Researcher: How does the starting design, an 80-residue minibinder, sit on its target, 5-formyltetrahydrofolate cyclo-ligase from Coriobacteriia?

Target: MDATTGKALMRAQFKAVREGLSVGERRAIDEAIARNVAALPEFAAADAVFTYLSFGAEVDTRELIQRAWEAGKTVCLPRVVPGTREMRWYAVESLDRLVRSSFGVEEPPDDPSREVRPAVFACPVALVPGLAFDREGFRLGYGGGFYDTFLPAFPGASIGLIRACQLVERLAVRDVHDAPVNIVALEQGSAYVANR

Starting binder: MESLTEFLDKNEGLSNEEKSRRIEEMKEEWLAWAAGLEDEQDRALARQVVETAFLAAQMNLPKGAEKADEILRKLAEFLE

The two are predicted to dock like this:
Amino acid sequence: MDATTGKALMRAQFKAVREGLSVGERRAIDEAIARNVAALPEFAAADAVFTYLSFGAEVDTRELIQRAWEAGKTVCLPRVVPGTREMRWYAVESLDRLVRSSFGVEEPPDDPSREVRPAVFACPVALVPGLAFDREGFRLGYGGGFYDTFLPAFPGASIGLIRACQLVERLAVRDVHDAPVNIVALEQGSAYVANR
Amino acid sequence: MESLTEFLDKNEGLSNEEKSRRIEEMKEEWLAWAAGLEDEQDRALARQVVETAFLAAQMNLPKGAEKADEILRKLAEFLE
């Protein structure tokens, strides 16, 4: 079985695992993940947070966004460049002026005066979503390859946010283009990836 | 192998503990099937799919059983 077919099968599986958690269970787990991320030196020291804005059953990022603003950090949200695997990042000061993408998710407006690159910050950190992570920091994403394109050039620490029921020892399918994160944050705590 | 949905339909009277024990046995049967696959990558994939399908089923019985049956059927179909 090729890697594309295997990944599609595993995506369906981890979506089902995630659906097995109630809304209340997900909320409690995500609050614990947020506390564990906020306690990381990499997050505490960061001058900028490059993060997704959580959608649906994703690990919630809104508390971490608020904490980042309260601590004086710049918060950066992505826009997908249509027809590509590229994301562009925009500094935002609130969640009030977001627009809806063609994928139905909220994105910052395409305002060139707000566009940033990670390299302009002394200590940027990235919050990374996924349907699953393994203990080597590899992720099973939603299939677009956006973070596998973004992460290799990211100069700061990358933190995968995942619930324990969606963590495995090693993903059975991997691709040469897959890029691991540095840290995997769970409700039980955070783990630095051993192979980094 | 018996599907999870067929098992649950025929055994409505069992306690949740008894259902879980039998479902674990069914999982082990699928894991044994996965271990018998000739290709190493197929064994690794099948094992991970089986483990994840049964996790999802047990987290959301009985609805998780339908999803697990669908996935296990697709897995067997792709590898045969």
């Amino acid at each position: 079985m090729d890697a594309t077919t295997g990944k599609a099968l595993m995506r369906a599986q981890f979506k089902a695992v995630r659906e097995g958690l109630s809304v209340g269970e997900r909320r409690a787990i995500d609050e614990a993940i947020a506390r564990n991320v906020a306690a990381l030196p990499e997050f505490a020291a960061a001058d900028a947070v490059f993060t997704y804005l959580s959608f649906g059953a994703e690990v919630d990022t809104r508390e971490l966004i608020q904490r980042a603003w309260e601590a004086g950090k710049t918060v950066c949200l992505p826009r997908v460049v249509p027809g590509t695997r590229e994301m562009r990042w925009y500094a935002v000061e609130s969640l009030d002026r977001l627009v809806r993408s063609s994928f139905g998710v909220e994105e910052p407006p395409d305002d060139p005066s707000r566009e940033v690159r990670p390299a302009v910050f002394a200590c940027p950190v990235a919050l990374v979503p996924g349907l699953a992570f393994d203990r080597e920091g590899f992720r099973l994403g939603y299939g677009g390859g956006f973070y596998d394109t973004f992460l290799p050039a990211f100069p700061g620490a990358s933190i995968g946010l995942i619930r324990a029921c969606q963590l495995v020892e090693r993903l059975a399918v991997r691709d040469v283009h897959d890029a691991p994160v540095n840290i995997v944050a769970l409700e039980q705590g955070s783990a630095y990836v051993a192979n980094r | 192998m018996e599907s999870l949905t067929e098992f649950l339909d025929k055994n409505e009277g069992l306690s949740n503990e008894e259902k879980s024990r039998r479902i674990e046995e069914m999982k082990e049967e699928w894991l044994a099937w996965a271990a018998g696959l000739e290709d190493e990558q197929d064994r690794a994939l099948a094992r991970q799919v089986v483990e994840t399908a049964f996790l999802a089923a047990q987290m959301n019985l009985p609805k998780g059983a339908e999803k697990a049956d669908e996935i296990l059927r697709k897995l067997a179909e792709f590898l045969e």

Modeller: All structures and outcomes here are predictions, not measurements. The binder's helices 3 and 4 lie along the target's N-terminal stretch, M1 to L21, which is mostly helical. Helix 3 also reaches the target's R170–A172 loop.

Researcher: Where does the replacement V49I, in helix 3, stand against the start?

Modeller: Ahead in predicted binding, so it becomes the working design. Valine touched target Q13, with a backbone hydrogen bond. Isoleucine instead packs against target L9 and M10, hydrophobic neighbours that probably suit its extra carbon. Binder K74 also reaches L9.

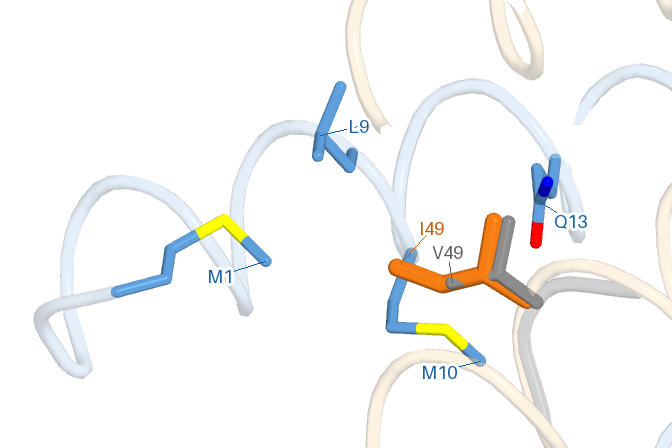
V49I near target M1, L9, M10 and Q13, with the old side chain gray, the new orange and the target blue. Only one of the repeated predictions is pictured each time, with dashes for its possible hydrogen bonds; the description keeps to bonds found in a majority of the models.

Researcher: Does L75A, in helix 4, improve, impair or maintain binding?

Modeller: It likely impairs it. Leucine only grazed target M1 and L9, and alanine makes no lasting contact. Binder D42, L45 and I49 also lose contacts, suggesting that leucine supports helix 3.

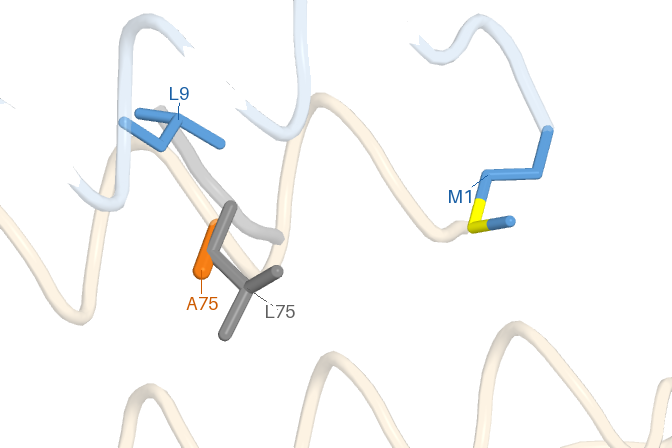
L75A with target M1 and L9.

Researcher: Is I23L/A53T expected to enhance or reduce affinity?

Modeller: To enhance it greatly, and both carry forward. Position 23, in helix 2, has no regular target contact either way. In helix 3, alanine skimmed target Q13, whereas the larger threonine nestles against it. Binder N60 gains a hydrogen bond to target A16's backbone, while binder K67 loses its salt bridge to target E19. Neither replacement can be credited alone.

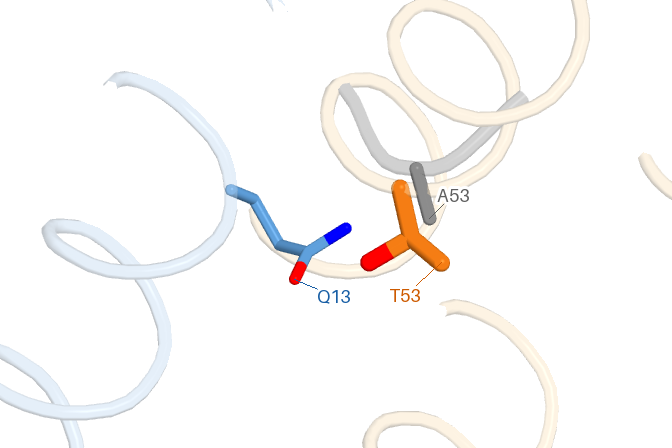
A53T with target Q13.

Researcher: Which binds more strongly, Q48R/A56D in helix 3 or the working design?

Modeller: The working design, by a wide predicted margin. Glutamine hydrogen-bonded to the backbone of target R170 and A172, and alanine lay against target A16 and V17. The variant cannot be placed reliably. Either new charge might disrupt a snug fit.

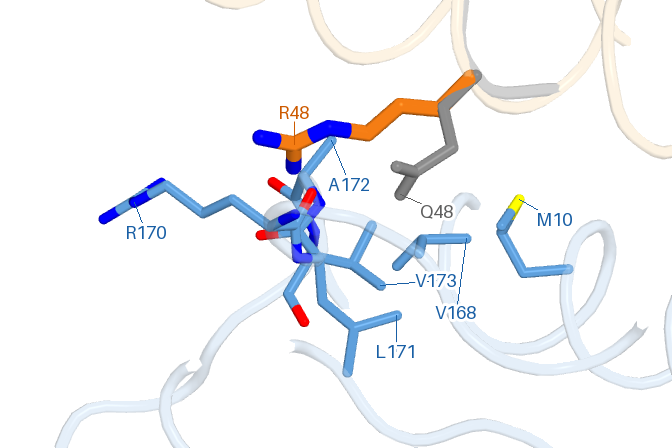
Q48R overlaid on the earlier pose, with target M10, V168 and R170–V173.

Researcher: What's the verdict on T52S, in helix 3?

Modeller: Much weaker predicted binding. Threonine packed against target Q13 and F14, and serine retains only F14. The missing methyl group probably matters, despite new contacts from binder L45 and T53.

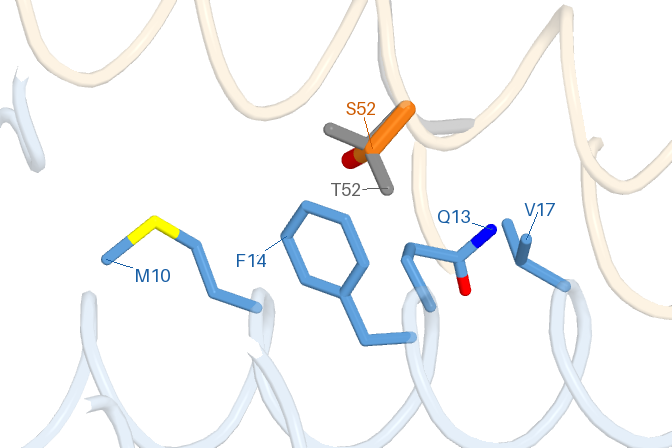
T52S with target M10, Q13, F14 and V17.

Researcher: True or false: T5S, in the binder's helix 1, would favor binding.

Modeller: False; predicted binding is about the same, and T5 stays. Neither side chain engages the target, so this methyl group seems dispensable.

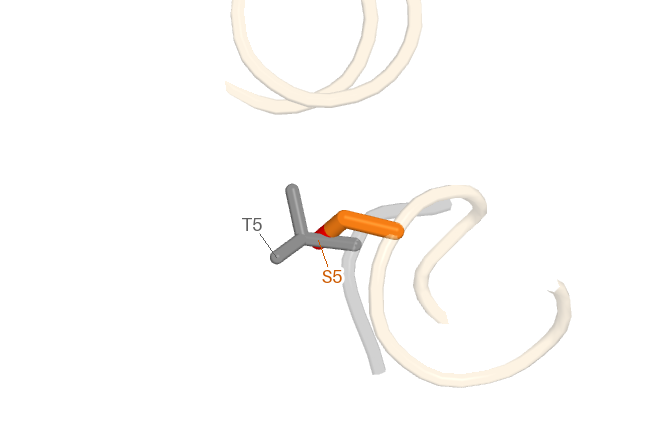
Binder T5S, with no target residue close enough to draw.

Researcher: Where does D42W, in helix 3, stand against the working design?

Modeller: Behind in predicted binding. Aspartate hydrogen-bonded to target M1's backbone, while tryptophan just rests on M1. Bulk apparently cannot substitute for that polar link at the target's N-terminus.

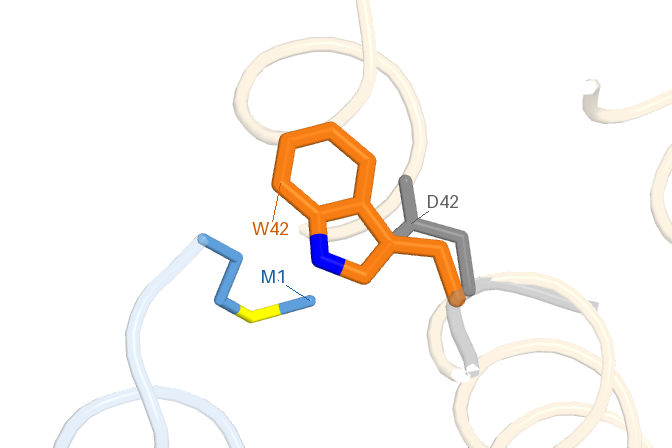
D42W with target M1.

Researcher: How would you estimate the effect of I71F, in helix 4?

Modeller: It likely impairs binding severely. Isoleucine packed against target L9 and Q13, and phenylalanine trades L9 for A12. The rigid ring may fit poorly, even though binder K67's salt bridge returns and binder T53 hydrogen-bonds to Q13.

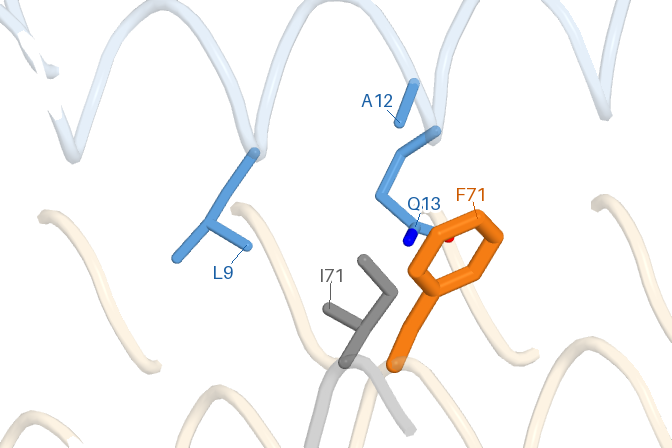
I71F with target L9, A12 and Q13.

Researcher: Should T52M raise or lower affinity?

Modeller: It is expected to lower it sharply. Like serine, methionine keeps target F14 but loses Q13. With smaller and longer side chains both faring badly, threonine's compact, branched shape may be what fits.

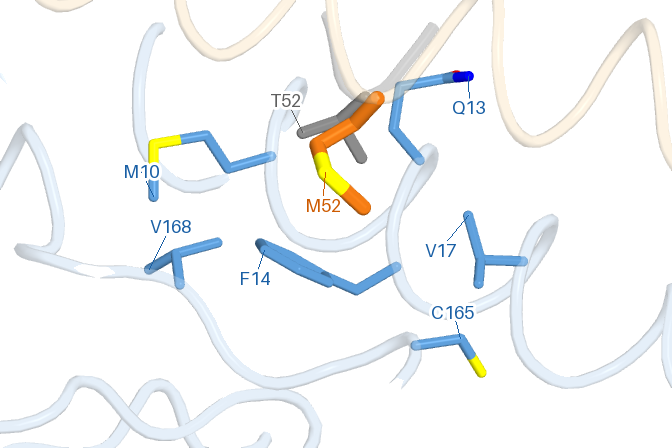
T52M with target M10, Q13, F14, V17, C165 and V168.

Researcher: How does L55F, in helix 3, rank against the working design?

Modeller: The working design is predicted to bind far more strongly. Leucine touched target V17, and phenylalanine touches both V17 and C165. The contacts don't explain the drop, though crowding is possible.

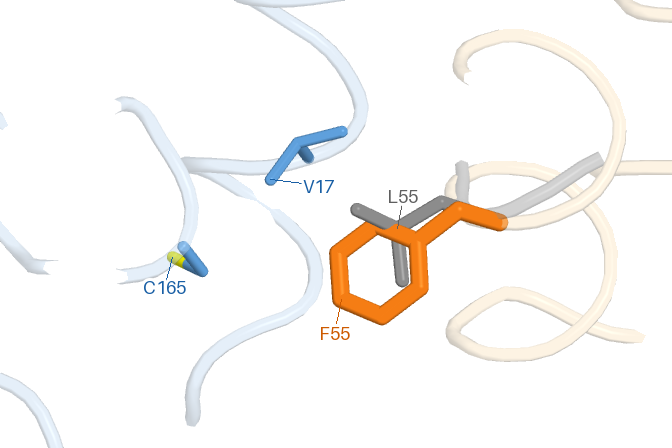
L55F with target V17 and C165.

Researcher: And the verdict on N60R, in helix 3?

Modeller: Strongly unfavorable for predicted binding. Asparagine's hydrogen bond to target A16's backbone gives way to arginine lying against target G20. The short amide probably matches that distance better.

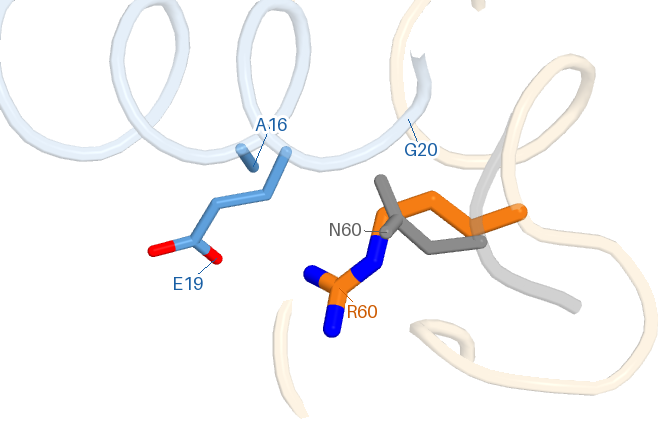
N60R with target A16, E19 and G20.

Researcher: True or false: E66D, in helix 4, would favor binding.

Modeller: True, as modelled, and it joins the working design. Neither acid holds a target contact, so the effect is presumably indirect. Binder D42 and A46 now pack against target M1, and binder T53 hydrogen-bonds to target Q13, while binder L45 and I71 lose some packing. These shifts offer no clear cause.

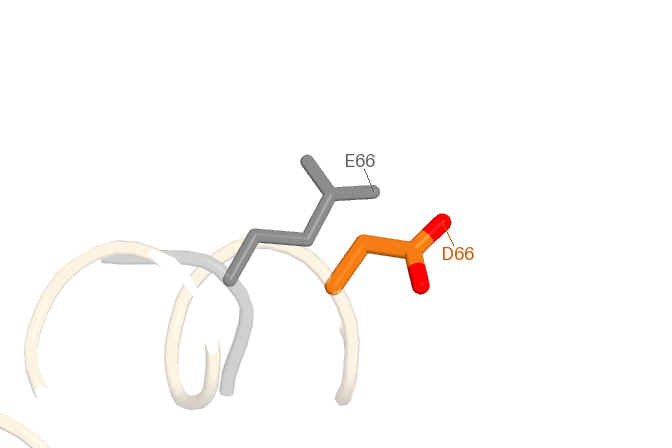
E66D, with the old binder overlaid on the new pose and no target residue close enough to draw.

Researcher: Where does T52G stand?

Modeller: Far behind in predicted binding. In the working design, threonine packs against target M10, Q13 and F14, whereas glycine merely brushes Q13 and V17. Binder T53 and I71 also lose contacts with Q13. Glycine likely leaves a gap and may loosen the helix.

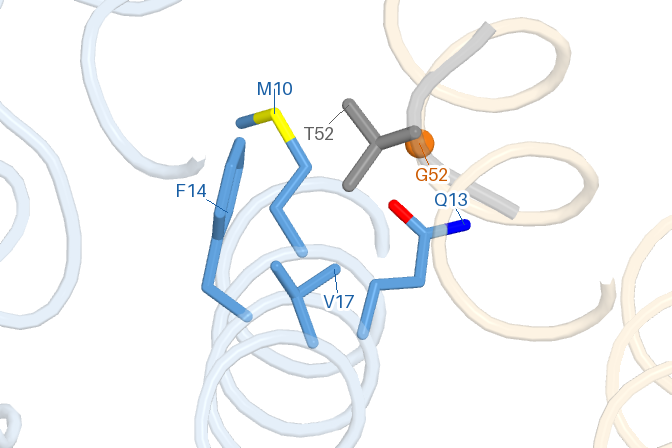
T52G with target M10, Q13, F14 and V17.

Researcher: Would Q48M/L55R improve, impair or maintain binding?

Modeller: Likely impair it badly, and no dependable pose emerges. Methionine lacks glutamine's amide for bonding to the target loop, and arginine puts charge where leucine met target V17. This round cannot separate their effects.

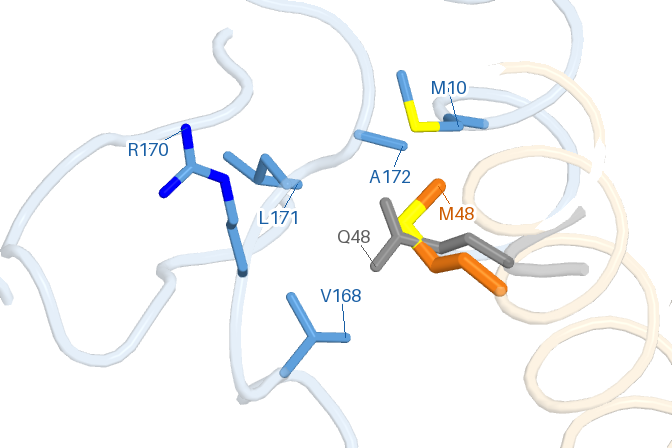
Q48M with target M10, V168 and R170–A172.

Researcher: Is I49E/L79I, spanning helices 3 and 4, expected to enhance or reduce affinity?

Modeller: To reduce it greatly, with the pose left uncertain. Isoleucine 49 packed against target L9 and M10, while leucine 79 hardly reached target M1. Charge on that hydrophobic patch is a plausible cause, but neither replacement is isolated.

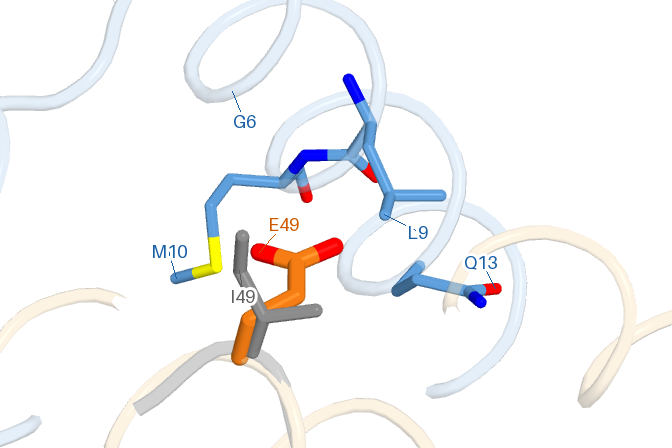
I49E overlaid on the earlier pose, with target G6, L9, M10 and Q13.

Researcher: Which design comes out best?

Modeller: The one carrying I23L/V49I/A53T/E66D. Its interface is confidently modelled, and it is predicted to bind far better than the start.

Final binder: MESLTEFLDKNEGLSNEEKSRRLEEMKEEWLAWAAGLEDEQDRALARQIVETTFLAAQMNLPKGADKADEILRKLAEFLE

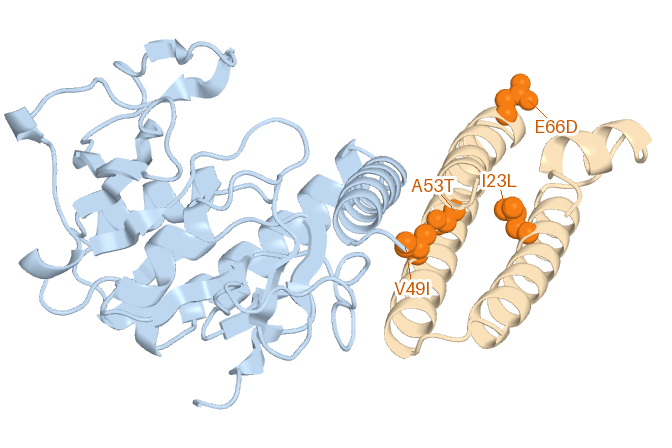
The final complex, with the target pale blue, the binder pale orange and side chains that differ from the start as orange spheres.

Researcher: What does this target want from a binder?

Modeller: The predictions favor closely fitted side chains along binder helix 3. That means isoleucine at 49 against target L9 and M10, threonine at 52 against target M10, Q13 and F14, and leucine at 55 against target V17. Binder D42, Q48 and N60 supply polar groups for the target's backbone, and T53 meets target Q13, although Q48 and T53 are never varied alone. In helix 4, the predictions favor I71, the supporting L75 and, for unclear reasons, D66.

They disfavor aromatic bulk at binder positions 42, 55 and 71, arginine at 60, alanine at 75, and serine, methionine or glycine at 52. New charges at 48, 49, 55 or 56 also look risky, though that evidence comes only from paired replacements.